# Mutations in a minibinder against a cupin domain-containing protein

The binder covered a surface made mostly of β-strands on its target, a cupin domain-containing protein from Hyphomicrobiales. The third strand of this 63-residue minibinder paired with an exposed target strand, and its helix lay across neighbouring aromatic and polar side chains. The structures and binding outcomes described here were all predicted by computation, not measured.

Target sequence: MNDIGTVIERIGEFRTHPLGFFYLLDKGVEGMSARVHVWLPAGSDRPENDRHQHSFDIHSTVRLGRMQSELFHFLETPGRGEQEFSVSYLDGKSILSATGRSGFLDPISRFDSRAGDSYFLQAGVIHRVAVVDRPCVTVLQTFEKGIPIYSYGSDAEEAPFERRLADVYEKDELMRVLKLVAD

Starting binder sequence: MEFEVISLDGRRRRPRLRVEAAGLPVVFQDRPTPSVLVVVFRGLDRAERAAVDEFVREIARRR

Co-folded model of the target and the binder:
Amino acid sequence: MNDIGTVIERIGEFRTHPLGFFYLLDKGVEGMSARVHVWLPAGSDRPENDRHQHSFDIHSTVRLGRMQSELFHFLETPGRGEQEFSVSYLDGKSILSATGRSGFLDPISRFDSRAGDSYFLQAGVIHRVAVVDRPCVTVLQTFEKGIPIYSYGSDAEEAPFERRLADVYEKDELMRVLKLVAD
Amino acid sequence: MEFEVISLDGRRRRPRLRVEAAGLPVVFQDRPTPSVLVVVFRGLDRAERAAVDEFVREIARRR
Repeated sequence: MNDIGTVIERIGEFRTHPLGFFYLLDKGVEGMSARVHVWLPAGSDRPENDRHQHSFDIHSTVRLGRMQSELFHFLETPGRGEQEFSVSYLDGKSILSATGRSGFLDPISRFDSRAGDSYFLQAGVIHRVAVVDRPCVTVLQTFEKGIPIYSYGSDAEEAPFERRLADVYEKDELMRVLKLVAD
Repeated sequence: MEFEVISLDGRRRRPRLRVEAAGLPVVFQDRPTPSVLVVVFRGLDRAERAAVDEFVREIARRR
């Protein structure tokens, strides 16, 4: 997916993501996947408090825009703080289930990433991402490690999120944004 | 290119990092729990981007 021309040819495959971006996903072999994430210029606001860990290692390269990453350590404190939820998927929807642990998320580090930057983040690191310059395009590789997916301080609604295909207007915006990416 | 290593374990010993081949960073861990959680690369051109992609695939495979 480093070839943006190929990504543009597949514009009709982009889907919405609960964290406020559009994505294209290719599953590869040996638990590897490739992704493109796009935050539109006038896109929806995303909750910046959605701190989570993935089951996979991530290599993310910023191709356009700028984002900030914040990393956390979970300090379990029974009966206090934010609740931990495990994340699972059923019928294309994300489902949050309380694990029974609660505690506080202690910030450890922050870093910026802009076009020409990348980072490698190990599976199980609790983080959140805030886009600070829109539009933003990232190209990712993920490496499945099979660890639990946790989310902290989840939305009160807990409603499943449908990862629908981008509509006509969204595809026009995605096309415009992807054409801004330098080769 | 420039790179930066971020260690996140205040409960573990200081992380160890070993750089291999062509000066690209390699996350090296001598314990079951990782001691280096994030490697940040800055200012990559197209060729460096491709090289980092290959390097990261090898690191992730070995983990």

## 1. L37V

L37V raised the predicted affinity. In the binder's third strand, Leu37 had formed a backbone hydrogen bond with target Gln122 and rested against target Val125. Valine retained both interactions, and binder Arg57 gained contact with target Met32. β-branched residues favor strands, so valine may have steadied the pairing. L37V was carried forward.

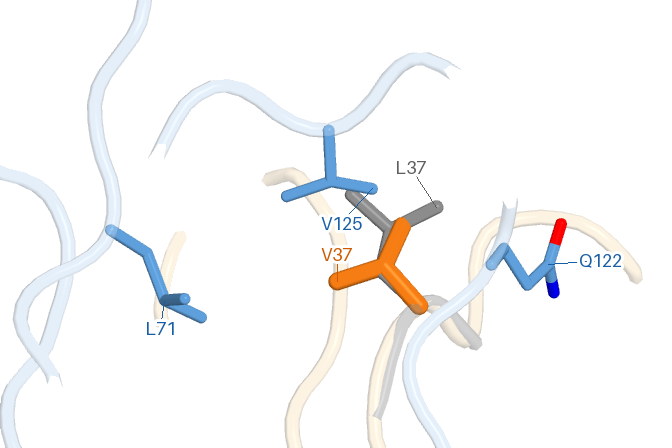
L37V near target Leu71, Gln122 and Val125, with the old side chain in gray, the new one in orange and target residues in blue. Only one of the repeated predictions is pictured each time, with dashes for its possible hydrogen bonds; only those that persist from model to model count as bonds in the text.

## 2. V56S

The V56S mutant was predicted to bind worse than the best design so far. Val56, in the binder's helix, had nestled against target His59, Phe120 and Phe143. Serine hydrogen-bonded to His59 and still touched Phe120 but no longer reached Phe143, while binder Arg63 lost contact with Phe120. In this background, the new bond apparently did not make up for reduced nonpolar contact.

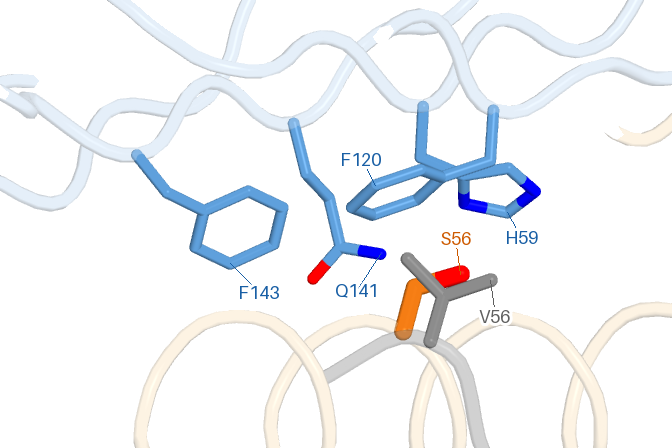
V56S with target His59, Phe120, Gln141 and Phe143.

## 3. V52A and D53E

Together, V52A and D53E lowered the predicted affinity. Both lay in the binder's helix. Val52 had grazed target His59 and Ser118, whereas alanine grazed only His59. Glu53 preserved the aspartate's hydrogen bond to target Asn2, and binder Arg63 again left target Phe120. This mutant alone could not separate the effects of the two mutations.

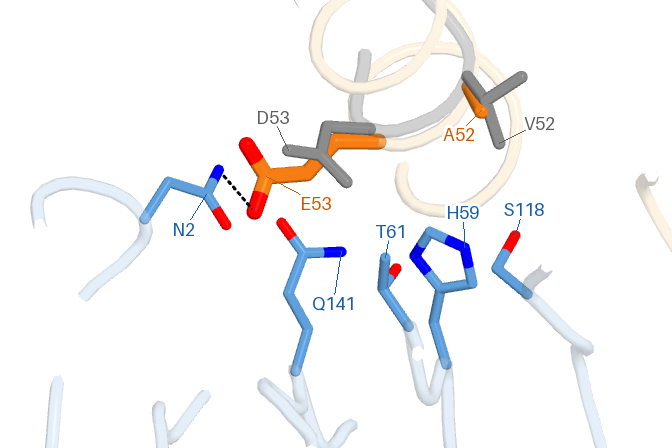
V52A and D53E with target Asn2, His59, Thr61, Ser118 and Gln141.

## 4. D53E

With D53E alone, predicted affinity was essentially unchanged. The longer carboxylate side chain still bonded to target Asn2 and now touched target Gln141, but hydrogen bonds from binder Arg57 to Gln141 and from the binder's Leu8 backbone to target His73 disappeared. D53E was not retained. Its neutrality pointed to V52A, or the combination, as the cause of the preceding decline.

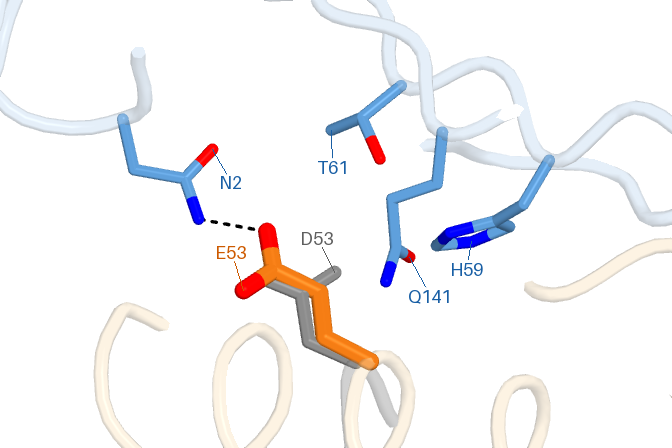
D53E with target Asn2, His59, Thr61 and Gln141.

## 5. A60V

A60V was expected to give a weaker binder. Ala60, late in the binder's helix, had fitted against target Phe120 and Phe143, with its backbone hydrogen-bonded to target Lys145. Valine touched both rings but lacked that bond. Binder Arg57 also lost contact with target Met32 and Phe143, and binder Arg63 with Phe120, suggesting that the added bulk disturbed the seating of the helix.

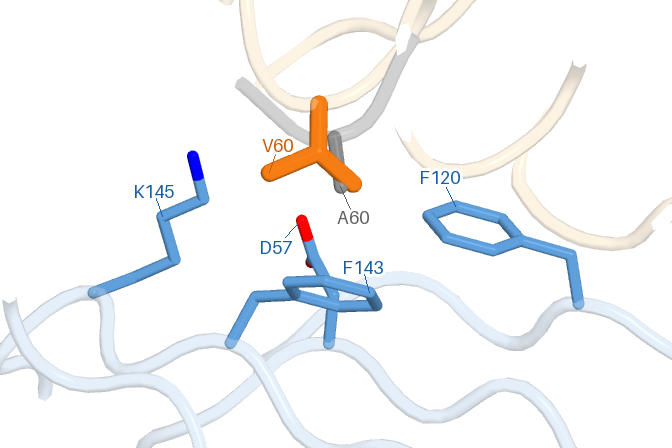
A60V with target Asp57, Phe120, Phe143 and Lys145.

## 6. R49N

Predicted affinity fell with R49N. In the binder's helix, Arg49 had lain against target Thr61 and Arg63, despite sharing the latter's positive charge. Asparagine removed the like-charge pairing but made no persistent contact with the target. The surface covered by the long arginine side chain probably outweighed any repulsion.

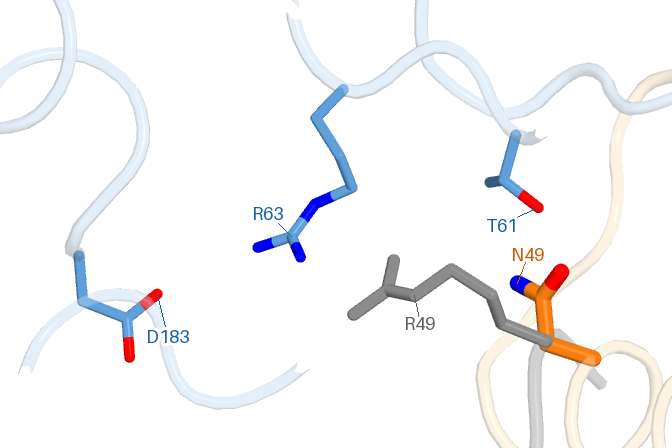
R49N with target Thr61, Arg63 and Asp183.

## 7. R46N

The R46N mutant had a lower predicted affinity. Arg46, near the start of the binder's helix, had only brushed target Asp183, and asparagine had no lasting target contact. Binder Arg57 and Arg63 also withdrew from target Met32 and Phe120, respectively. Attraction to the acidic Asp183 may have mattered more than the light contact suggested.

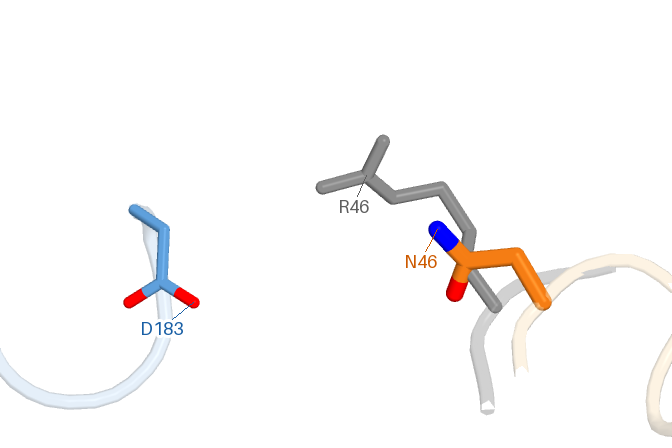
R46N with target Asp183.

## 8. R63H

Predicted affinity decreased with R63H, at the binder's C-terminus. The arginine had formed a salt bridge with target Asp57, hydrogen-bonded to target Gln122, and lain along both Gln122 and target Phe120. Histidine, shorter and mostly uncharged, gave up all of this for a faint contact with target Lys145. Binder Ala60 also lost contact with Phe120, consistent with the arginine having anchored this end of the helix.

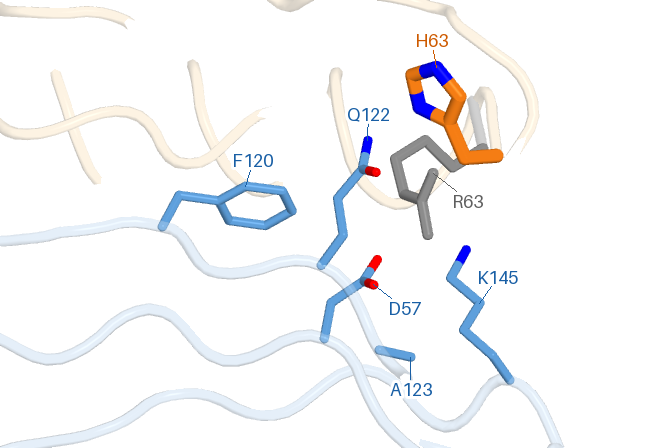
R63H with target Asp57, Phe120, Gln122, Ala123 and Lys145.

## 9. R46E and D53E

The mutant combining R46E and D53E was predicted to bind worse. Binder Glu46 lost the arginine's marginal contact with target Asp183, while Glu53 kept the bond to target Asn2 and touched target Gln141. Binder Val56 and Arg63 lost contact with target Phe143 and Phe120, respectively. Because D53E alone had been neutral, the charge reversal was the likelier cause, in keeping with R46N.

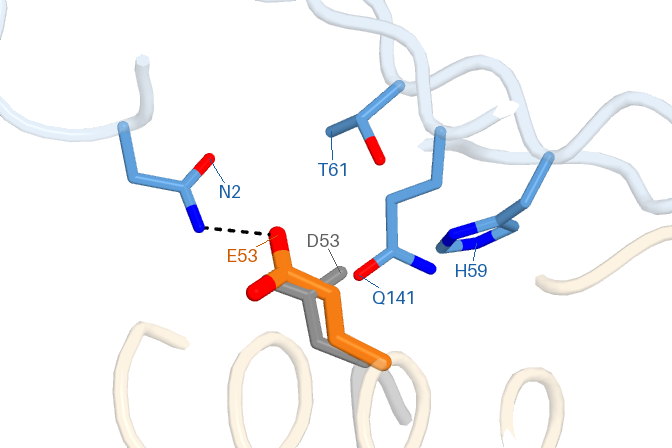
The D53E mutation of this pair, with target Asn2, His59, Thr61 and Gln141.

## 10. A60Y

A60Y lowered the predicted affinity. Like alanine, tyrosine at this binder position touched target Phe120 and Phe143, but it exchanged the backbone bond to target Lys145 for a hydrogen bond to target Asp57. Binder Phe28 replaced Val56 against Phe120, and binder Arg57 lost its interactions with target Met32 and Gln141. As with valine, the larger side chain appeared to displace the helix.

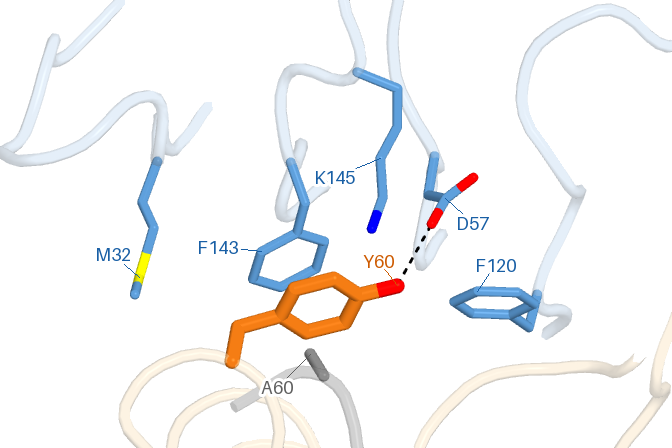
A60Y with target Met32, Asp57, Phe120, Phe143 and Lys145, with the old binder superimposed on the new pose.

## 11. F3V

F3V was expected to make a stronger binder. Neither residue at this position in the binder's first strand made sustained contact with the target. Binder Phe41 gained contact with target Ser118 and binder Arg57 lost contact with target Met32, but both shifts had also occurred in mutants predicted to bind worse. The contacts therefore did not explain the gain, which may have arisen within the binder's fold. F3V joined L37V in the best design so far.

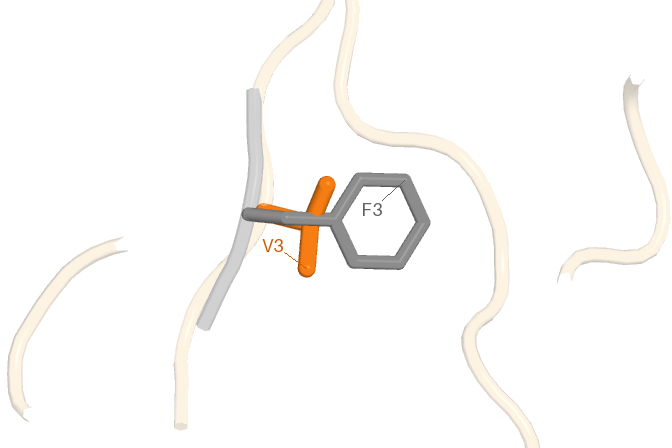
F3V, with no target residue close enough to be drawn.

## 12. R31P and V39I

Predicted affinity increased when R31P and V39I were introduced together. Binder position 31 lay in a loop and did not steadily engage the target as either residue. In the third strand, Ile39 preserved the valine's backbone pairing with target Phe120 and added nonpolar contact with that residue. This closer fit, a loop stiffened by proline, or both could have contributed, since neither mutation was tested alone. Both were carried forward.

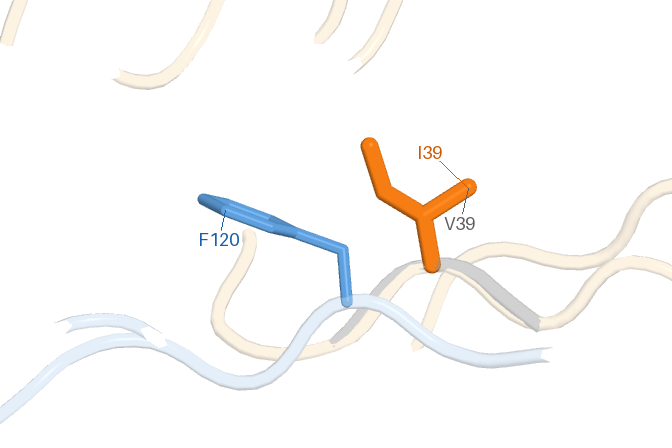
The V39I mutation of this pair, with target Phe120.

## 13. D53E and V56S

Adding D53E and V56S left predicted affinity about the same. Binder Asp53 had hydrogen-bonded to target Asn2 and His59, whereas glutamate bonded to Asn2 and merely touched His59. Ser56 bonded to His59 but lost the valine's contact with target Phe143. Binder Phe41 and Val52 also gained contact with His59, perhaps offsetting losses here and elsewhere. The pair was not kept.

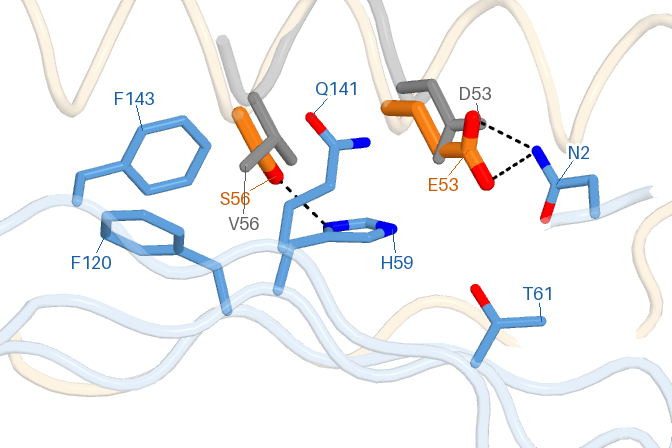
D53E and V56S with target Asn2, His59, Thr61, Phe120, Gln141 and Phe143.

## 14. V56S

On the updated background, V56S alone made no appreciable difference to predicted affinity and was not adopted. Serine touched target His59 and Phe120 without a hydrogen bond and again missed target Phe143. Binder Ile39 lost its side-chain contact with Phe120, while binder Val52 reached His59 and the binder's Asp53 backbone bonded to target Gln141. The penalty seen in mutant 2 thus seemed to depend on the surrounding sequence, although the contacts did not show why.

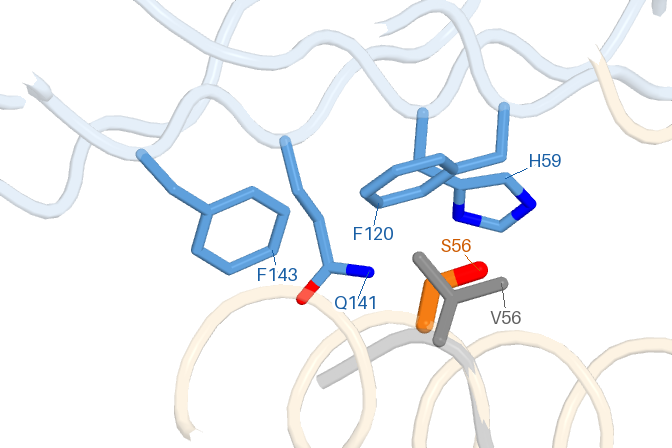
V56S with target His59, Phe120, Gln141 and Phe143.

## 15. D53E

The D53E mutant was predicted to bind about as well as the best design so far and was not retained. Binder Glu53 maintained the hydrogen bond to target Asn2, lost the one to target His59 and gained contact with target Gln141. Either acidic residue appeared to suit this polar patch.

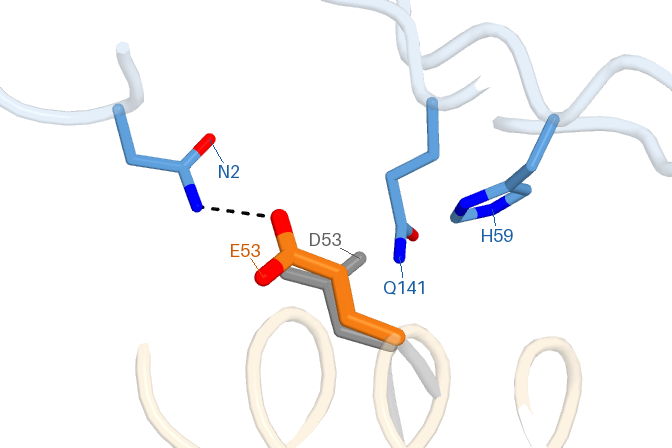
D53E with target Asn2, His59 and Gln141.

## The best design and what the target favors

The best design overall was mutant 12, carrying F3V, R31P, L37V and V39I. It was predicted to bind far better than the starting design, and its interface was modelled with confidence.

Final binder sequence: MEVEVISLDGRRRRPRLRVEAAGLPVVFQDPPTPSVVVIVFRGLDRAERAAVDEFVREIARRR

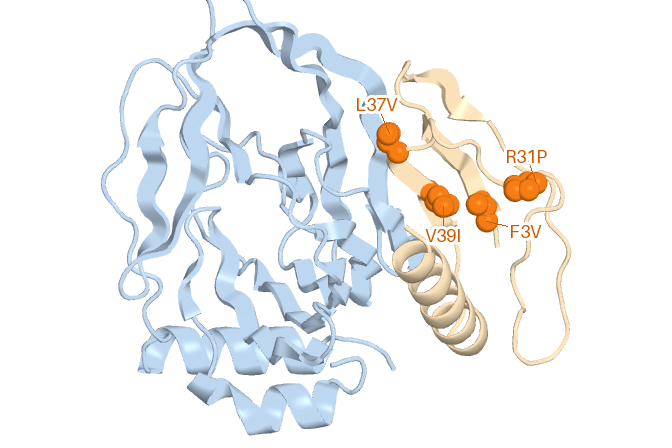
The final complex, with the target in pale blue, the binder in pale orange and side chains that differ from the start as orange spheres.

The predictions favored an interface built on backbone hydrogen bonds from binder residues 36–44 to target Gly116, Ser118, Phe120 and Gln122. Valine was preferred to leucine at binder position 37, and isoleucine suited position 39, though only tested alongside Pro31. Binder Ile6, Val38 and Val40 covered the hydrophobic patch around target Phe111, and binder Arg42 formed a salt bridge with target Asp117, but none of these was varied. Away from the interface, valine was preferred to phenylalanine at binder position 3.

Along the binder's helix, the predictions favored nonpolar contact with target Phe120 and Phe143, through a small alanine at position 60 and valine at 56, where serine was neutral at best. Position 53 accepted either acidic residue near target Asn2. Arginine was preferred at binder position 46 near target Asp183, at 49 against target Thr61 and Arg63, and at 63 for its salt bridge to target Asp57. The changes to avoid were enlarging Ala60, replacing these arginines with shorter neutral or acidic residues and, less certainly, trimming Val52.